Nanobody substitutions against a gamma-glutamylcyclotransferase AIG2-like protein

Target: Gamma-glutamylcyclotransferase AIG2-like domain-containing protein.

Target sequence: MARRTGKKATQERLYIAYGSNLNLPQMERRCPTAKVVGSSEIKNYELLFRGVATVEPKEGASVPVLLWKIEALDEAALDRYEGWPHLYRKEMMDVELEGKRISAMVYVMNDVRFLGMPSESYYKVIEEGYQTAGFDTAVLEHALERTEEMMKQEESQYQQQRFHDLDGFHL

Starting nanobody, numbered sequentially along the chain: EVKLVESGGGLVQPGGSLRLSCAASGSLSSLDIVGWYRQTPGKQRDLVADINSDDSILYGDSVKGRFTISRDNTKNTVYLQMNSLKPEDTAVYYCYGFYYGGPDYWGQGTQVTVSS

Predicted structure:
Amino acid sequence: MARRTGKKATQERLYIAYGSNLNLPQMERRCPTAKVVGSSEIKNYELLFRGVATVEPKEGASVPVLLWKIEALDEAALDRYEGWPHLYRKEMMDVELEGKRISAMVYVMNDVRFLGMPSESYYKVIEEGYQTAGFDTAVLEHALERTEEMMKQEESQYQQQRFHDLDGFHL
Amino acid sequence: EVKLVESGGGLVQPGGSLRLSCAASGSLSSLDIVGWYRQTPGKQRDLVADINSDDSILYGDSVKGRFTISRDNTKNTVYLQMNSLKPEDTAVYYCYGFYYGGPDYWGQGTQVTVSS
Repeated sequence: MARRTGKKATQERLYIAYGSNLNLPQMERRCPTAKVVGSSEIKNYELLFRGVATVEPKEGASVPVLLWKIEALDEAALDRYEGWPHLYRKEMMDVELEGKRISAMVYVMNDVRFLGMPSESYYKVIEEGYQTAGFDTAVLEHALERTEEMMKQEESQYQQQRFHDLDGFHL
Repeated sequence: EVKLVESGGGLVQPGGSLRLSCAASGSLSSLDIVGWYRQTPGKQRDLVADINSDDSILYGDSVKGRFTISRDNTKNTVYLQMNSLKPEDTAVYYCYGFYYGGPDYWGQGTQVTVSS
């Protein structure tokens, strides 16, 4: 509910971007008062695609991110873009910046979509953000490979569940 | 990929009504959110209203109860009915849309002026 949250645009918080909001031109249009604070990583998460980007727990993995300083109006705009709270939820995560532990908000997708490869144009938006931020694009390539591998796993589980449900249609 | 074009702006007296239209050149149903922002010179854009593909609607606090957003997918058009207009509603109104997590599409804007 957008009640009074935009009344005073001086309230600030830190926001972690790992997907299309790494793209500086896109963020400038969407969140004109947002400022990059630095780059970091979220540890023990992996990048995956469910049509668009998300992160999911994975021991030993990490995802490169930008930290943004955002105002209340910027957060309201991000909430609409992310489909909060239905598509993405907000979590607080710790990241390290210049040797200090920083707690910041991050959008993580709810379990409401199947894994799915991103469109070429969407992927290029993220890739551009990676290049500008100096992140290793091999992370994006690995995320595509992981997504495809896990799609096979999800399809197999769905087919097994469907056969189980047909046998258990008796339910 | 989707092109948005606004129409229906103009000059109106306080208390009057206007209806804005936003025509899409691509499939409007491919967007998760379509709606309206407005901007006055020197200020950030304010959300006016948007409508989700499942027909859930969000209104900005300042327009709630006075404005109504609606969508006609067969005409690829989104409408903003603005009633009980006030001088503070004077702004450029932009149609916008996106699918969640995707690129933004913006119209060029239409001027609405409310003055006596």

Both the complexes and the judgments of each substitution below are computed, from predicted structures assessed at the binding interface; nothing here is measured.

1. The first trial makes two neighbouring substitutions in CDR3, Y99F and G101Q. Together they are predicted to be damaging, and the starting design stays the current lead. In that lead, Tyr99 only grazes target Val52, Ser119 and Tyr122, while Gly101 forms a backbone-to-backbone hydrogen bond with target Tyr81. Neither new side chain is placed with confidence. A likely reason is size: glutamine puts bulk where glycine has none, although the pair leaves the share of Y99F open.

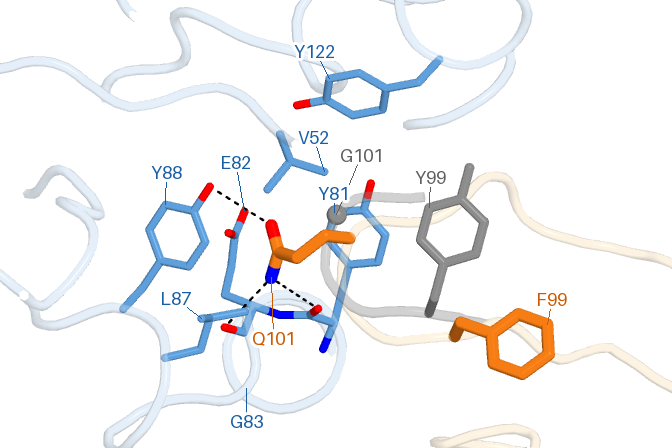
Y99F and G101Q, with the old side chains in gray, the new ones in orange and target residues including Val52, Tyr81 and Tyr122 in blue. In every panel, a dashed line is a polar contact in that particular model; the text follows the consensus of the predictions, so the two can differ.

2. This trial combines I33T in CDR1 with N52Q in CDR2. The modelled interface improves, and both substitutions are carried forward. Ile33 had only a light touch on target Arg80, and Thr33 has no steady contact. Asn52 had none, whereas the side chain of Gln52 hydrogen-bonds to the backbone of Arg80 and lies against that residue. Glutamine is longer than asparagine, which probably helps it reach. Binder Tyr37 also gains packing against target Arg29. The contacts point to N52Q, but the two changes are not tested apart.

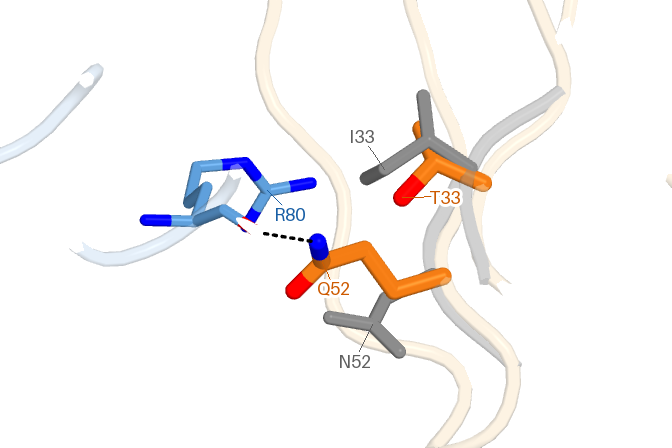
N52Q and I33T near target Arg80, with the old binder laid onto the new pose.

3. Here F98E and Y100S change two CDR3 side chains. The double variant scores below the current lead, which is kept. Glu98 still packs against target Tyr81, as Phe98 did, and adds a salt bridge with target Arg30; Gln44 also gains a hydrogen bond to target Glu28. Against those gains, Tyr100 had been well packed against Glu82 and Gly83, and Ser100 makes only slight contact there. The small serine probably gives up more than the new charge pair returns, though the trial cannot separate them.

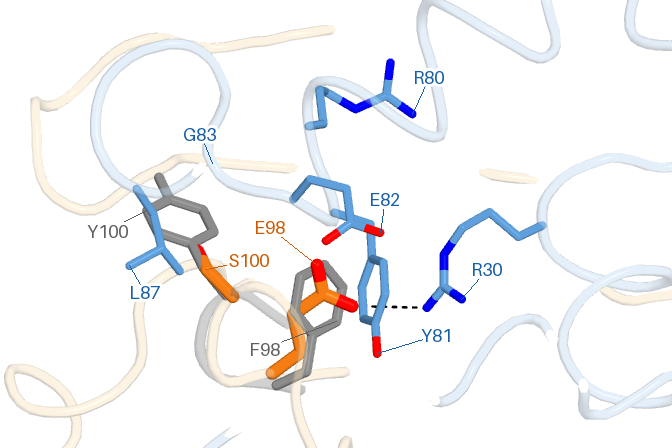
F98E and Y100S, with target residues including Arg30, Tyr81, Glu82 and Gly83.

4. Y100K and G102P are introduced together in CDR3. Predicted affinity falls heavily, and neither is kept. The lead's Tyr100 packs against target Glu82 and Gly83, and the backbone of Gly102 hydrogen-bonds to target Tyr81. In the variant, neither residue has a confident position, so no replacement contacts can be claimed. Proline stiffens the backbone where glycine leaves it flexible, which may disturb this stretch of the loop; how much Lys100 adds is unknown.

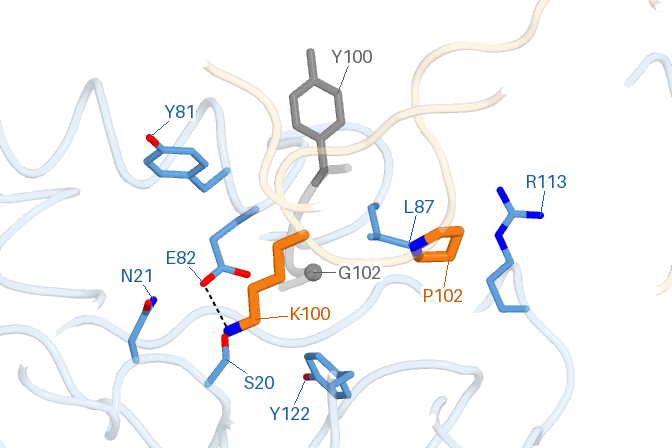
Y100K and G102P, with target residues including Tyr81, Glu82 and Tyr122.

5. Y100I and P103K, both in CDR3, are predicted to be severely damaging as a pair. The current lead is unchanged. Tyr100 supplies packing against target Glu82 and Gly83, and Pro103 supplies it against target Tyr122. With isoleucine and lysine in their places, the model settles on no reliable arrangement for either. Isoleucine is greasy but has no aromatic ring, so greasiness alone may not be enough at position 100. The lysine could equally be responsible.

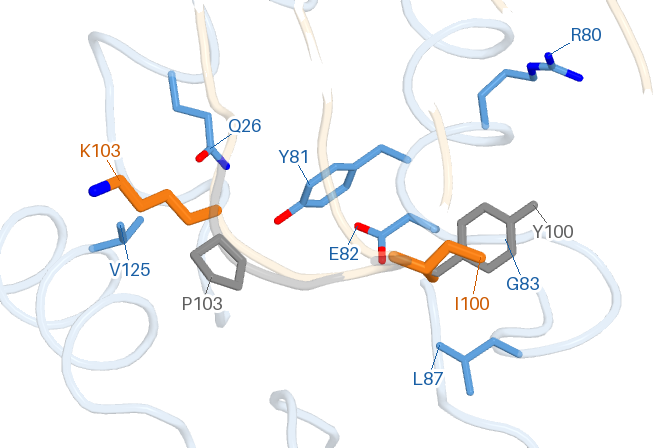
Y100I and P103K, with target residues including Tyr81, Glu82 and Gly83.

6. Q52Y in CDR2 is paired with G102L in CDR3. This variant scores far below the current lead and is dropped. Gln52 had been hydrogen-bonding through its side chain to the backbone of target Arg80, and Gly102 through its own backbone to target Tyr81. Neither interaction can be read with confidence afterwards. Leucine adds a bulky side chain at a glycine, and that may be what the interface cannot absorb, but the tyrosine at 52 is not cleared.

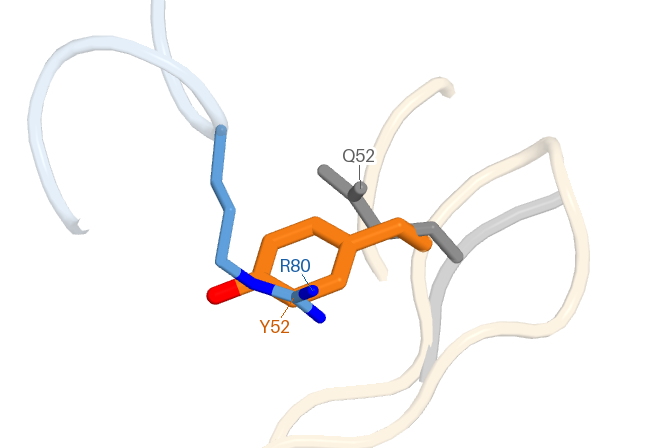
Q52Y beside target Arg80, with the variant laid onto the earlier design's pose.

7. Two conservative CDR3 substitutions, Y100F and D104E, are tried together. The pair is predicted to be advantageous and becomes part of the current lead. Phe100 keeps the packing of Tyr100 against target Glu82 and Gly83, and Glu104 keeps the salt bridges that Asp104 made with target Arg29 and Arg30. Gln44 gains a hydrogen bond to target Glu28. Since the substituted positions hold the same contacts before and after, the contacts do not show which change helps, or why.

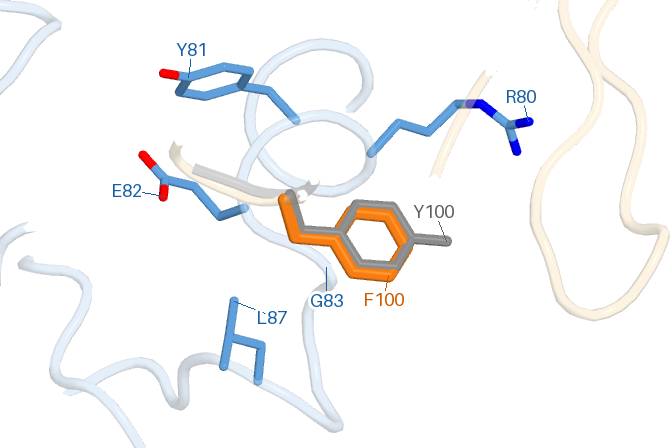
Y100F, with target residues including Arg80, Tyr81, Glu82 and Gly83.

8. L28I in CDR1 and F98N in CDR3 come next. Predicted affinity rises, and both enter the current lead. Position 28 has no steady target contact with either residue. At position 98, the phenylalanine packed against target Tyr81, while the asparagine merely brushes it. The visible contact therefore shrinks as the score improves, and the contacts leave that unexplained. What can be said is that a large greasy side chain does not appear to be required at 98.

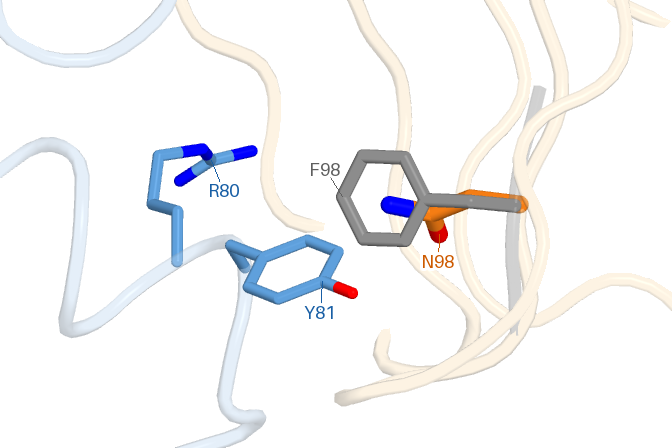
F98N, with target residues Arg80 and Tyr81.

9. D50Y in CDR2 and E104Q in CDR3 each replace an acid with a neutral residue. The modelled interface deteriorates sharply, and the lead stands. Asp50 had a salt bridge with target Arg80, and Glu104 had salt bridges with target Arg29 and Arg30. Neither replacement is confidently placed. The natural inference is charge: this face of the target is rich in arginine, and the variant removes two negative charges that answer it. Which loss costs more is not resolved.

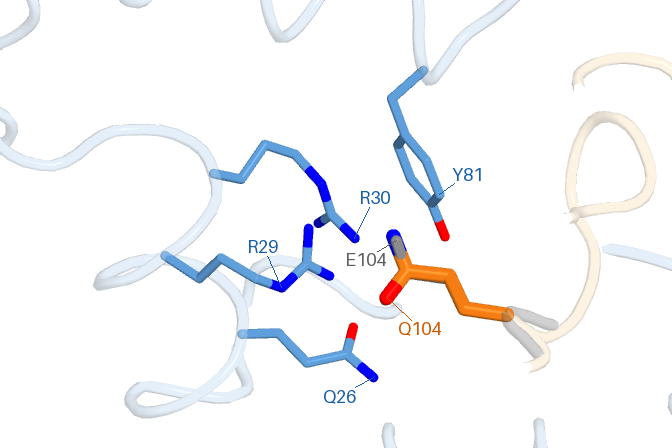
E104Q, with target residues including Arg29 and Arg30 and the variant laid onto the earlier design's pose.

10. F100Y and E104D restore two earlier CDR3 residues in the current lead. The pair scores below the lead, so Phe100 and Glu104 remain. Tyr100 packs against target Glu82 and Gly83 just as Phe100 does, and Asp104 bridges to Arg29 and Arg30 just as Glu104 does. This agrees with trial 7, where the opposite exchange was favored. The preference thus recurs in a changed background, but it still belongs to the pair, and the contacts do not account for it.

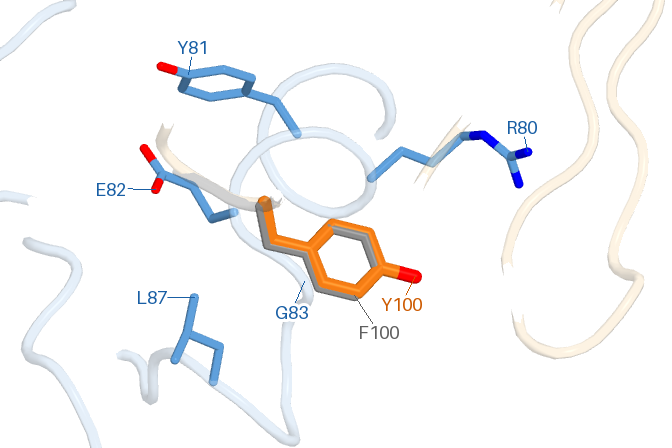
F100Y, with target residues including Tyr81, Glu82 and Gly83.

11. L58M in CDR2 is combined with G102F in CDR3. Together they are predicted to be strongly damaging, and neither is adopted. Leu58 packs against target Arg80, and the Gly102 backbone hydrogen-bonds to target Tyr81; after the change, neither position is modelled with confidence. Methionine is a fairly mild replacement for leucine, whereas phenylalanine is a very large one for glycine, so G102F is the likelier source of trouble. That remains an inference.

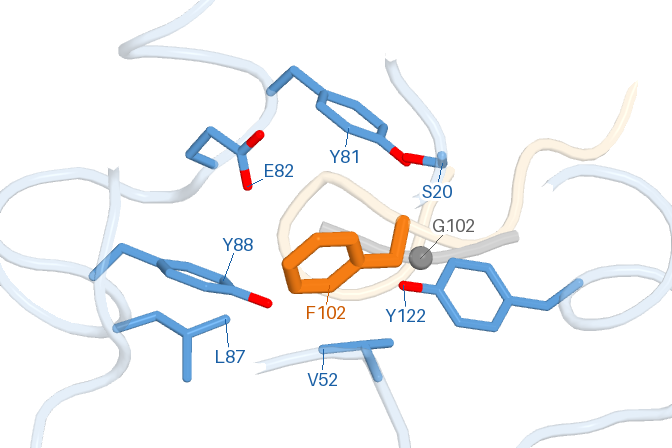
G102F, with target residues including Tyr81 and Tyr122 and the variant laid onto the earlier design's pose.

12. With G101V and G102K, both adjacent CDR3 glycines are replaced at once. Predicted affinity falls a long way, and the lead is retained. The backbone of Gly101 hydrogen-bonds with target Tyr81 and Tyr122, and that of Gly102 with Tyr81. No confident placement survives for either new residue. Two side chains now occupy a stretch that had none, and crowding against the target is a reasonable explanation, though the trial does not divide the blame.

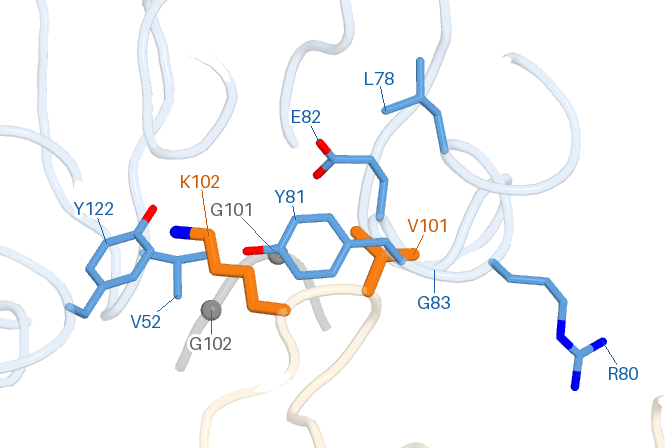
G101V and G102K, with target residues including Tyr81 and Tyr122 and the variant laid onto the earlier design's pose.

13. D50Y returns, this time alongside G101K. The double variant scores far below the current lead and is set aside. Lys101 looks busy: it packs against target Val52, Tyr81, Glu82 and Tyr88, forms a salt bridge with Glu82, and keeps backbone hydrogen bonding to Tyr81. Tyr50 packs against target Arg80 but cannot replace the salt bridge of Asp50. The binder also shifts, and Gln44 loses its contacts with Glu28 while Gln52 loses its hydrogen bond to the Arg80 backbone. New contacts at one position probably do not repay those losses.

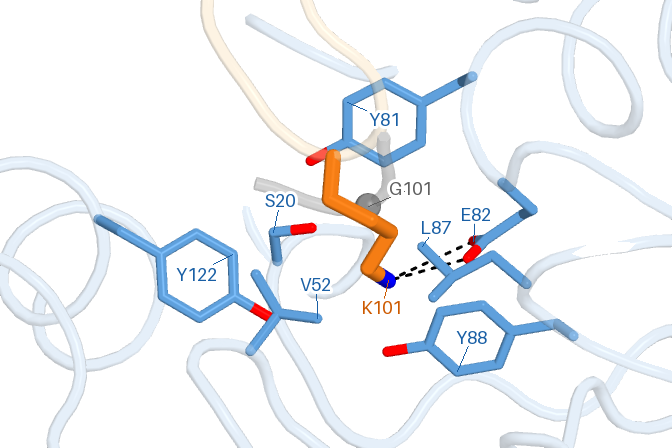
G101K, with target residues including Val52, Tyr81, Glu82 and Tyr88.

14. L58R in CDR2 and P103V in CDR3 are tested as a pair. They are predicted to be highly damaging, and the lead does not change. Leu58 had packed against target Arg80, and Pro103 against target Tyr122; neither substitute has a dependable position. Arginine at 58 would bring positive charge towards an arginine, a plausible source of repulsion. Valine is smaller and lacks proline's rigid ring, so P103V may contribute as well.

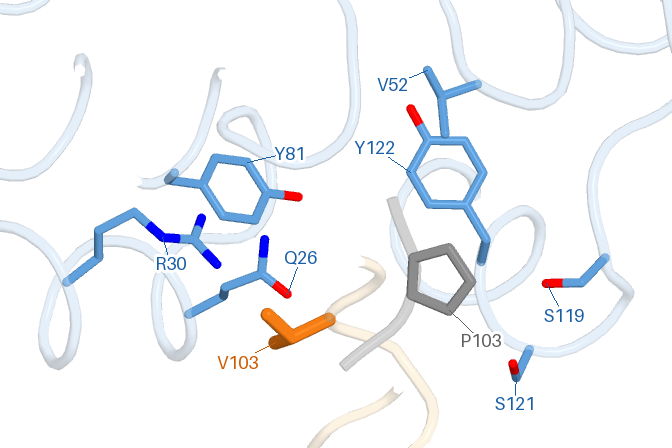
P103V, with target residues including Tyr81, Ser119 and Tyr122.

15. F100Y and G102P are made together in CDR3. The modelled interface deteriorates severely, and both are rejected. Phe100's packing against target Glu82 and Gly83 and Gly102's backbone hydrogen bond to target Tyr81 can no longer be seen with confidence. Tyrosine at 100 held its packing in trial 10, where the loss was smaller. That makes the rigid proline the more likely cause here, although the partner substitutions differ and the comparison is indirect.

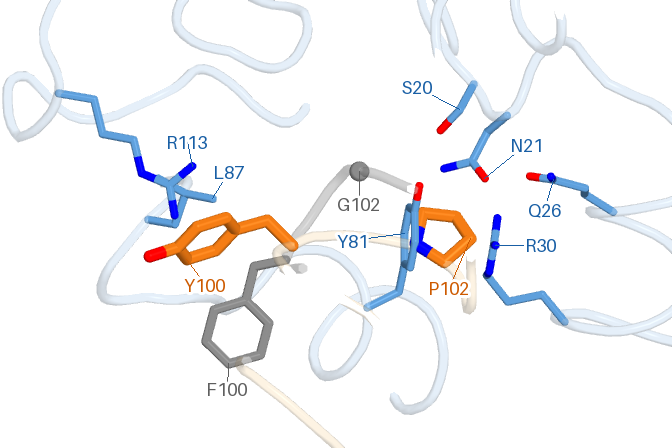
F100Y and G102P, with target residues including Tyr81 and Arg30 and the variant laid onto the earlier design's pose.

16. N98W and F100R alter two CDR3 side chains. Their combined effect is predicted to be very damaging, so Asn98 and Phe100 stay. Asn98 touches target Tyr81 only lightly, while Phe100 packs against Glu82 and Gly83. Neither tryptophan nor arginine is confidently positioned. Arginine gives up the aromatic ring at 100 and adds positive charge near an arginine-rich surface, which may explain part of the loss; the bulk of Trp98 may explain some too.

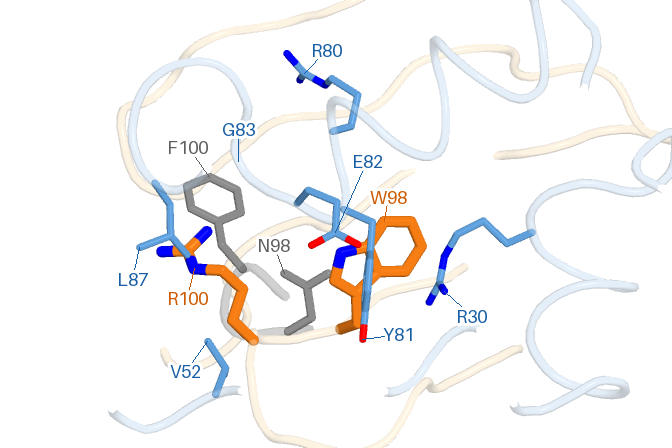
N98W and F100R, with target residues including Arg80, Tyr81, Glu82 and Gly83.

17. S56Y in CDR2 is joined with G102M in CDR3. Predicted affinity drops steeply, and the current lead is kept. Ser56 makes only marginal contact with target Arg80, while Gly102 hydrogen-bonds through its backbone to target Tyr81. Both replacements lack a confident pose. Methionine is flexible, yet it still adds a side chain at the glycine, which is the likelier problem given how little Ser56 contributes. The tyrosine at 56 is not ruled out.

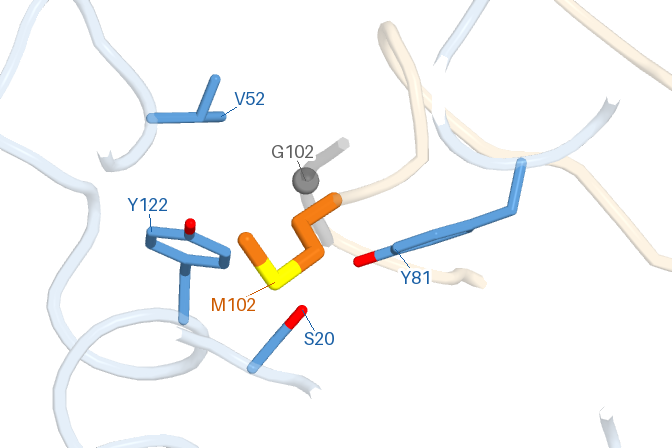
G102M, with target residues including Tyr81 and Tyr122 and the variant laid onto the earlier design's pose.

The best design overall is the lead set in trial 8. It carries L28I, I33T, N52Q, F98N, Y100F and D104E, and is predicted to be far better than the starting nanobody.

Final sequence: EVKLVESGGGLVQPGGSLRLSCAASGSISSLDTVGWYRQTPGKQRDLVADIQSDDSILYGDSVKGRFTISRDNTKNTVYLQMNSLKPEDTAVYYCYGNYFGGPEYWGQGTQVTVSS

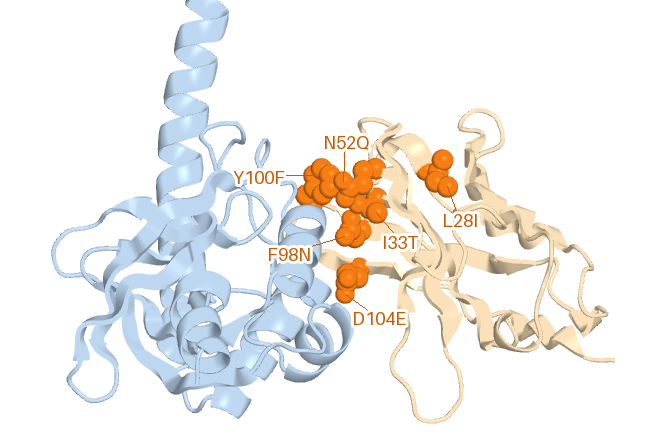
The whole final complex, with the target pale blue, the binder pale orange and the side chains that differ from the start shown as orange spheres.

What this target wants from a binder, as far as the predictions show, is negative charge against its arginines and a slim, glycine-containing loop against Tyr81. They favor an acid at 50 facing Arg80 and an acid at 104 facing Arg29 and Arg30; glutamate at 104 is preferred to aspartate only in company with Phe100. Gln52 suits the Arg80 backbone, and Leu58 adds greasy packing on the same residue. Position 100 calls for an aromatic ring against Glu82 and Gly83: serine, lysine, isoleucine and arginine all appear in losing pairs.

Gly101 and Gly102 are best left alone. Every side chain tried at either fares worse, always with a partner substitution, but the pattern at 102 holds across five different residues. Pro103, beside Tyr122, also seems worth keeping, on thinner evidence. At 98, asparagine is favored over phenylalanine as part of a pair, while glutamate and tryptophan occur in losing ones. The things to avoid are neutralizing the acids, placing positive charge at 58 or 100, and adding bulk at the glycines. Testing these substitutions singly would settle most of the remaining doubt.